The target is UPF0250 protein A8O14_10930, from Pseudomonadota.

Target sequence: MAEEKSLIEYPSLFPIKVMGKNNPEYLPAIIHIAKQFDPTFDESKVEQRLSKDGNYLGITLPITATSREQLDELYRTLSTHPLVSIVL

Starting minibinder sequence: SDEDYDLLPFMVKMTFPGLLKIEDSEVRLAPEAKKDRVETTVGVLKVILDKLDDDKYRLAFTNYAGKTSFAVFTIDKDDIVVSAEMSSDQ

Computed backbone of the complex, before any changes:
């Protein structure tokens, strides 16, 4: 766990997958969070995948990771968001 | 409810081909993954595949923050995933 974190090079592209209920506020909220933690975030590169019935939305965030502290806080913020079910 | 099995392809898109193979609308269990347990790592994501029954398996994904999410899925006679249920650890 800690050893894997120490192998991350900074800066680097660090895609984060997020899954949650498909609420109109969900995608904008996740993009807003990404921009708060990554000033270079390019929202045009975000990938989305709807579940079969459209009830859930998977989002891949192309984050530029710049430090361990940035990633720690980003994961904490995503994991505690009420519309987010799973963060990978 | 924890029935979001439709996102299994999204969860495993970055999984190495030694576990699950993804094409458009199908997810197929790789023959080499039909074991009691397979462990692998994708970047910082730790992935464990456990065989639960002849046609039932469990994926466990442990992320950067140490949180584990699960997908329990069933396969048909051609090893195609036909159902899945996803959840996360506390």

Nothing here is measured in a laboratory: structures and binding effects alike are computed predictions.

Q: What does N63->K do to the starting binder?

A: It is predicted to bind far worse, so the start remains the incumbent, the best design so far. Binder N63, in strand 5, lies against target Y75 and L88 and hydrogen-bonds to the backbone of V87. The lysine variant cannot be placed reliably, perhaps because a long, charged side chain cannot reproduce that close polar fit.

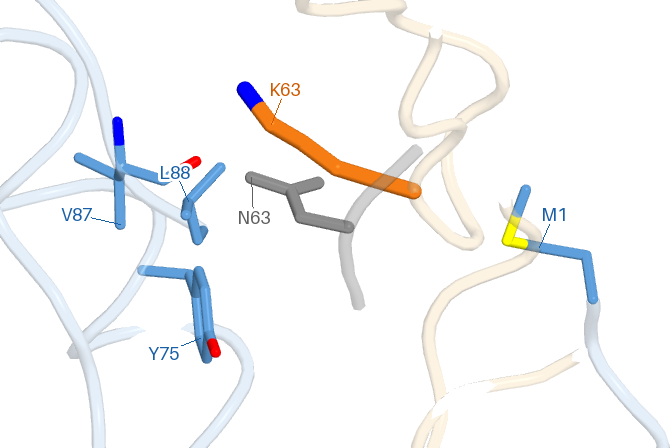
N63->K laid onto the earlier pose near target Y75, V87 and L88, with the old side chain gray, the new one orange and target residues blue. The close-ups each come from a single predicted structure, whose polar contacts are dashed; the text goes by what most predictions agree on, which may be fewer bonds.

Q: How does F61->I + N63->L fare?

A: Computed binding goes down sharply, and the incumbent stays. Both original strand 5 residues touch target L88, while the variant has no dependable binding geometry. Leucine is close to asparagine in size but lacks its hydrogen-bonding amide. That may matter, though this trial cannot separate the changes.

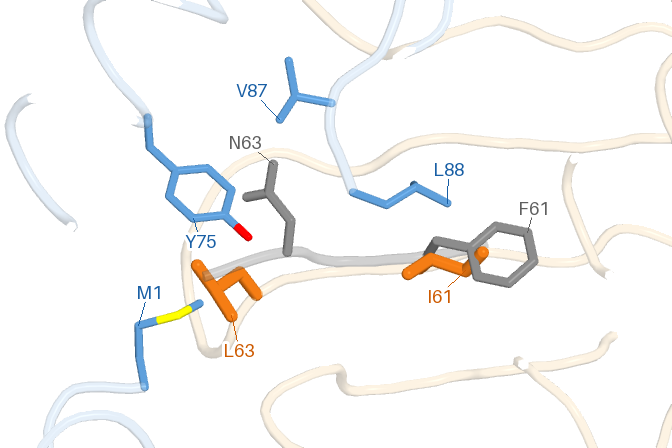
F61->I + N63->L laid onto the earlier pose, beside target Y75, V87 and L88.

Q: What about N63->H?

A: It is predicted to weaken binding and is not kept. Histidine still meets target Y75 but loses L88 and the hydrogen bond to V87. The binder shifts: its V44 gains target Y75, its Y64 leaves target I8 and L71, and its A65 leaves Y75. Polarity alone seems insufficient without asparagine's shape.

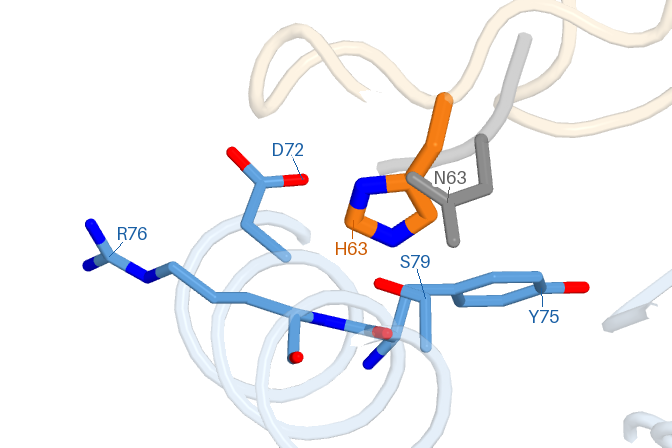
N63->H near target D72, Y75 and S79, with the old binder laid onto the new pose.

Q: What follows from L7->K + N63->L?

A: The pair is strongly disfavored by the calculation and is dropped. Binder L7, in helix 1, rests against target M19 and Y56. Lysine would bring charge to that largely nonpolar patch, while leucine again removes the amide at 63. No trustworthy complex emerges, and either change could be responsible.

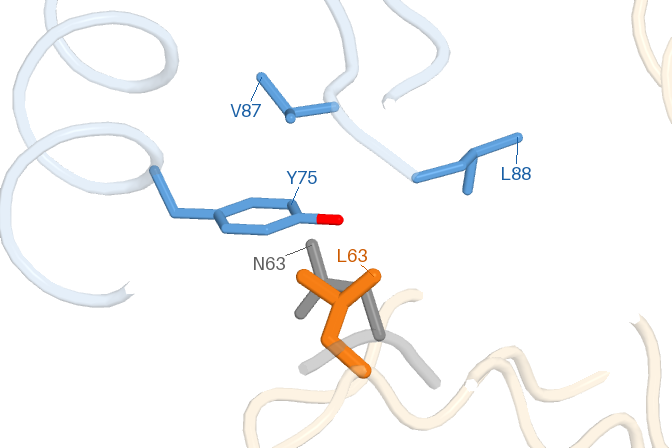
The N63->L change with target Y75, V87 and L88.

Q: How does F10->L compare?

A: It is predicted to bind far better and becomes the incumbent. In helix 1, phenylalanine touches target K17, M19, R49, G58 and I59; leucine trades K17 and I59 for S51 and Y56. Binder D6 also gains target N55, binder L7 reaches target I86, and the backbone of binder M14 hydrogen-bonds to target K17. The smaller hydrophobic side chain probably lets the helix settle better against the target's strands.

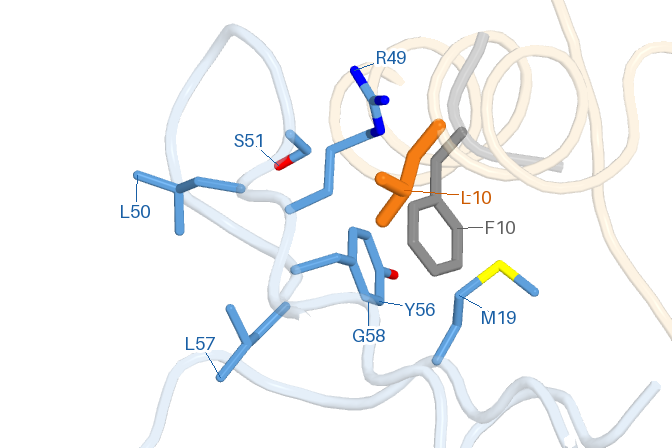
F10->L near target M19, R49, S51 and Y56, with the old binder laid onto the new pose.

Q: What is the effect of Y64->D?

A: It is predicted to destabilize the complex greatly, so tyrosine stays. This binder loop residue contacts target K5, I8, F14, L71 and Y75; with aspartate, no convincing placement is found. A short, negative side chain is probably a poor match for a mostly hydrophobic patch with target D72 nearby.

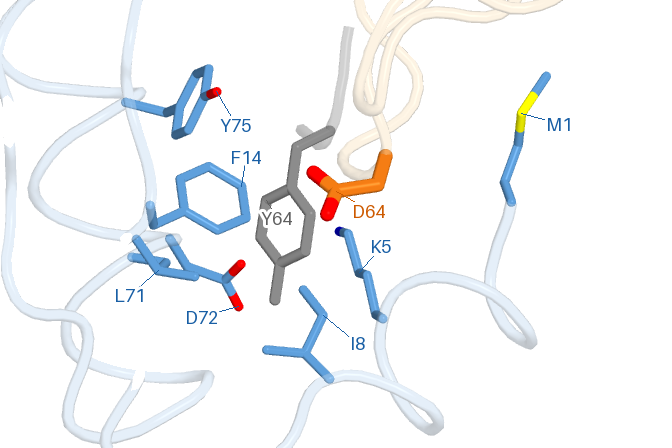
Y64->D laid onto the earlier pose among target I8, F14, L71, D72 and Y75.

Q: What happens with S69->Y?

A: Computed binding goes up, and the change joins L10 in the incumbent. Serine, in binder strand 6, only grazes target I86. Tyrosine spreads across target I86, V87 and L88 and hydrogen-bonds to the V87 backbone. Its ring appears to cover hydrophobic surface that serine cannot reach.

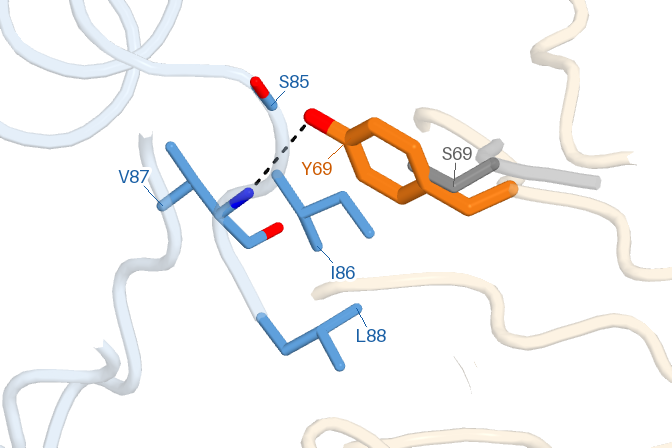
S69->Y alongside target I86, V87 and L88.

Q: What does L10->G do?

A: This variant is predicted to bind much worse and is set aside. Leucine contacts target M19, R49, S51, Y56 and G58, whereas glycine just brushes M19. Binder M11 also exchanges target M19 and L88 for I86, and binder M14 loses target I59. Glycine likely leaves a gap and may loosen the helix.

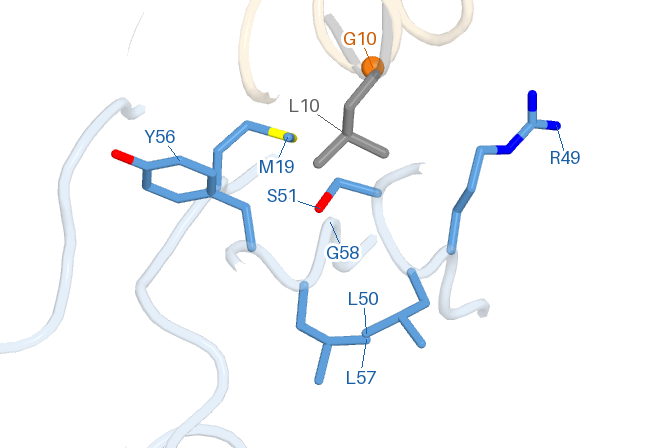
L10->G facing target M19, R49, S51, Y56 and G58.

Q: How does Y64->F fare?

A: Computed binding is about the same, and the incumbent stands. Tyrosine's hydrogen bonds to target D72 and the R68 backbone disappear. Phenylalanine retains target K5, I8, F14, L71 and Y75, rests against R68, and hydrogen-bonds to K5 through its own backbone. The hydroxyl therefore seems dispensable.

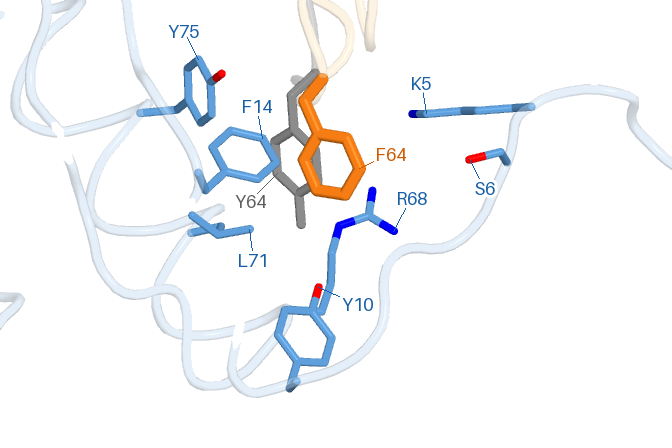
Y64->F among target K5, F14, R68, L71 and Y75.

Q: What about L10->V?

A: It is predicted to bind about as well, and leucine is retained. Valine keeps target M19 and S51 but gives up R49, Y56 and G58. A compact hydrophobic side chain apparently suffices here, even with a shorter reach.

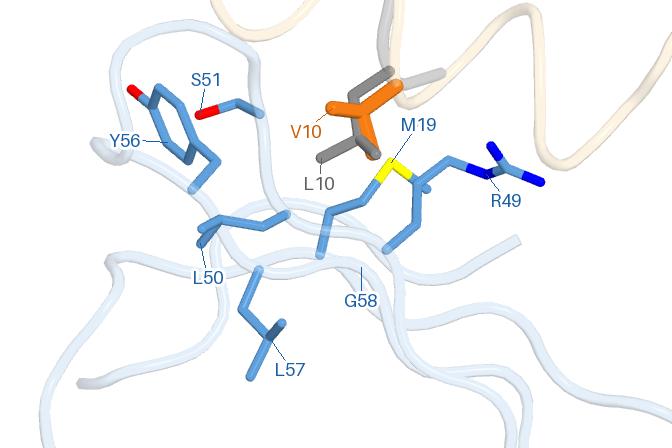
L10->V with target M19, R49, S51 and Y56.

Q: And L10->K?

A: It is predicted to weaken binding greatly and is not carried forward. Leucine's packing gives way to a hydrogen bond with the backbone of target L50, and the binder moves. Its E3 loses a salt bridge to target K21, and its D6 loses hydrogen bonds to target S51 and D53. Binder D4 picks up S51 but approaches the like-charged D53. Lysine's charge probably fits poorly beside target M19 and R49.

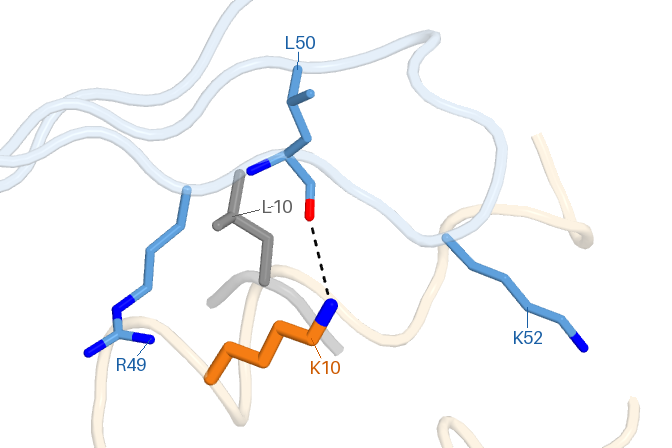
L10->K near target R49, L50 and K52, with the old binder laid onto the new pose.

Q: What comes of K13->R?

A: The calculation has no clear preference, so the incumbent keeps lysine. Either side chain extends from helix 1 to lie against target R49. The change preserves both that contact and the closeness of positive charges, which may explain the tie.

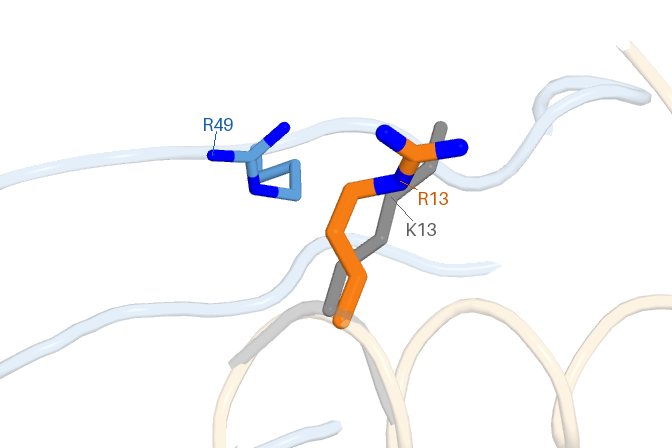
K13->R next to target R49.

Q: How does Y69->F compare?

A: Predicted binding holds roughly level, and tyrosine stays. Phenylalanine still covers target I86, V87 and L88, without the hydrogen bond to V87. This suggests that the advantage over serine comes mainly from the ring.

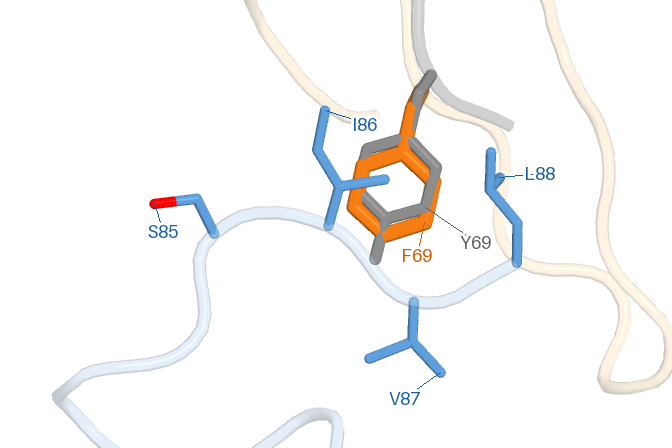
Y69->F alongside target I86, V87 and L88.

Q: What happens with Y64->Q + Y69->Q?

A: Computed binding drops steeply, and both tyrosines remain. Binder Q64 keeps target I8 and F14 and has a backbone hydrogen bond to R68, but loses K5, L71, D72 and Y75. Binder Q69 reaches only target I86, and binder D6 no longer rests on target N55. Reduced hydrophobic coverage is a plausible cause, though each change's share is unknown.

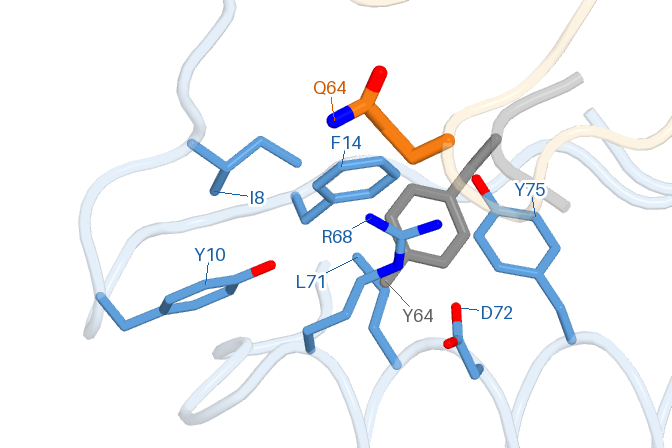
The Y64->Q change among target I8, F14, R68, L71 and Y75.

Q: What does P9->W + F61->V do?

A: The pair is predicted to stabilize the complex, and both changes enter the incumbent. Binder P9 has no persistent partner by this stage, whereas tryptophan lies against target S51 and K52. Valine at 61 preserves the contact with target L88.

Other contacts rearrange: binder D6, L7 and L10 gain target Y56, S85 and L57, respectively, while binder E3, L7 and S25 lose their packing against target Y56, M19 and K52. Tryptophan adds surface, and removing proline may steady helix 1, but neither change can be credited alone.

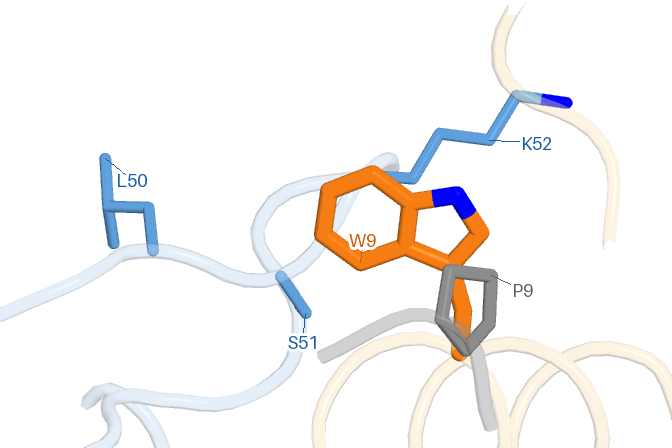
The P9->W change beside target L50, S51 and K52.

Q: How does E3->D + K67->H fare?

A: Computed binding hardly moves, so neither change is adopted. Aspartate in helix 1 maintains the salt bridge to target K21. In strand 6, lysine's glancing contact with target S79 gives way to histidine against target Y75, with no evident net benefit from the pair.

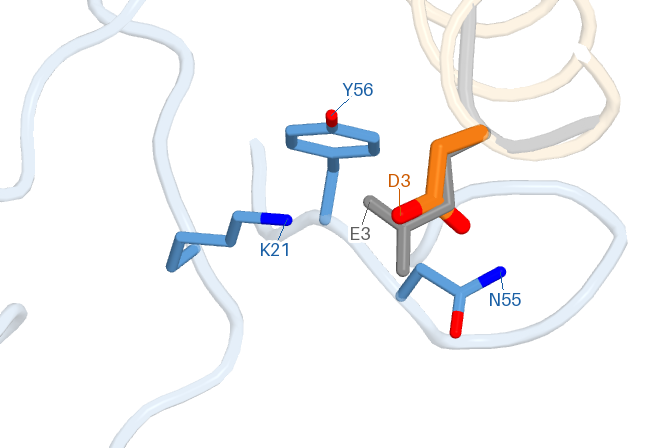
The E3->D change near target K21, N55 and Y56.

Q: What is the effect of Y64->K?

A: It is predicted to bind about equally well, and the incumbent stands. Tyrosine here contacts target F14, R68, L71 and Y75, while lysine contacts I8, F14 and Y75. Binder S25 swaps its backbone hydrogen bond to target K52 for packing. Lysine's long hydrocarbon stem may stand in for the ring, and its charge should suit nearby target D72 better than aspartate's does.

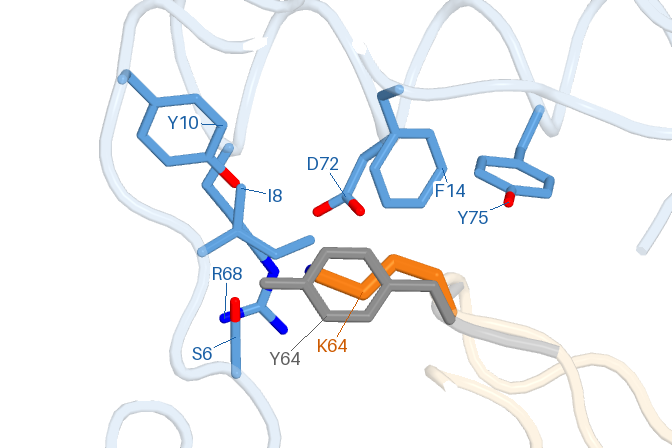
Y64->K among target I8, F14, D72 and Y75.

The best design overall carries P9->W + F10->L + F61->V + S69->Y and is predicted to bind far better than the start, with a confidently modelled interface.

Final sequence: SDEDYDLLWLMVKMTFPGLLKIEDSEVRLAPEAKKDRVETTVGVLKVILDKLDDDKYRLAVTNYAGKTYFAVFTIDKDDIVVSAEMSSDQ

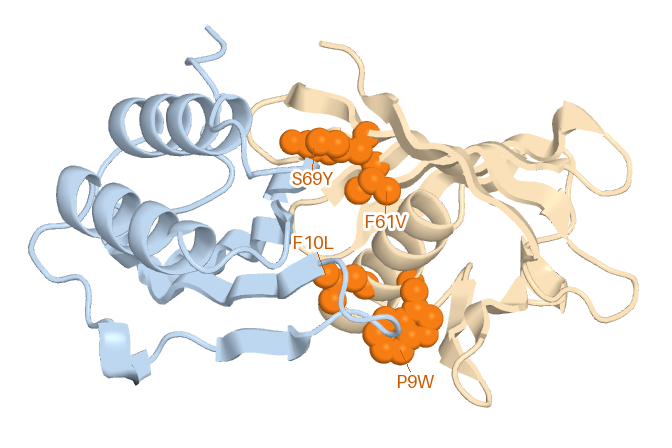
The whole final complex, with the target pale blue, the binder pale orange and side chains that differ from the start as orange spheres.

For this target, the predictions favor an interface carried by binder positions 10, 63, 64 and 69. Position 10 wants a compact hydrophobic side chain, leucine or valine, against target M19 and S51; phenylalanine, glycine and lysine are strongly disfavored. Position 63 does best with asparagine, which hydrogen-bonds to the target V87 backbone. Avoid lysine and histidine there, and treat leucine, tried only in pairs, with caution.

At binder position 64, the calculation accepts tyrosine, phenylalanine or lysine, all of which reach target F14 and Y75, but disfavors aspartate. At 69 it favors an aromatic ring over target I86, V87 and L88, with the hydroxyl optional. Avoid glutamine at 64 and 69 together. Binder W9 and V61 are favored as a pair, facing the target's S51 and K52 loop and its L88, respectively.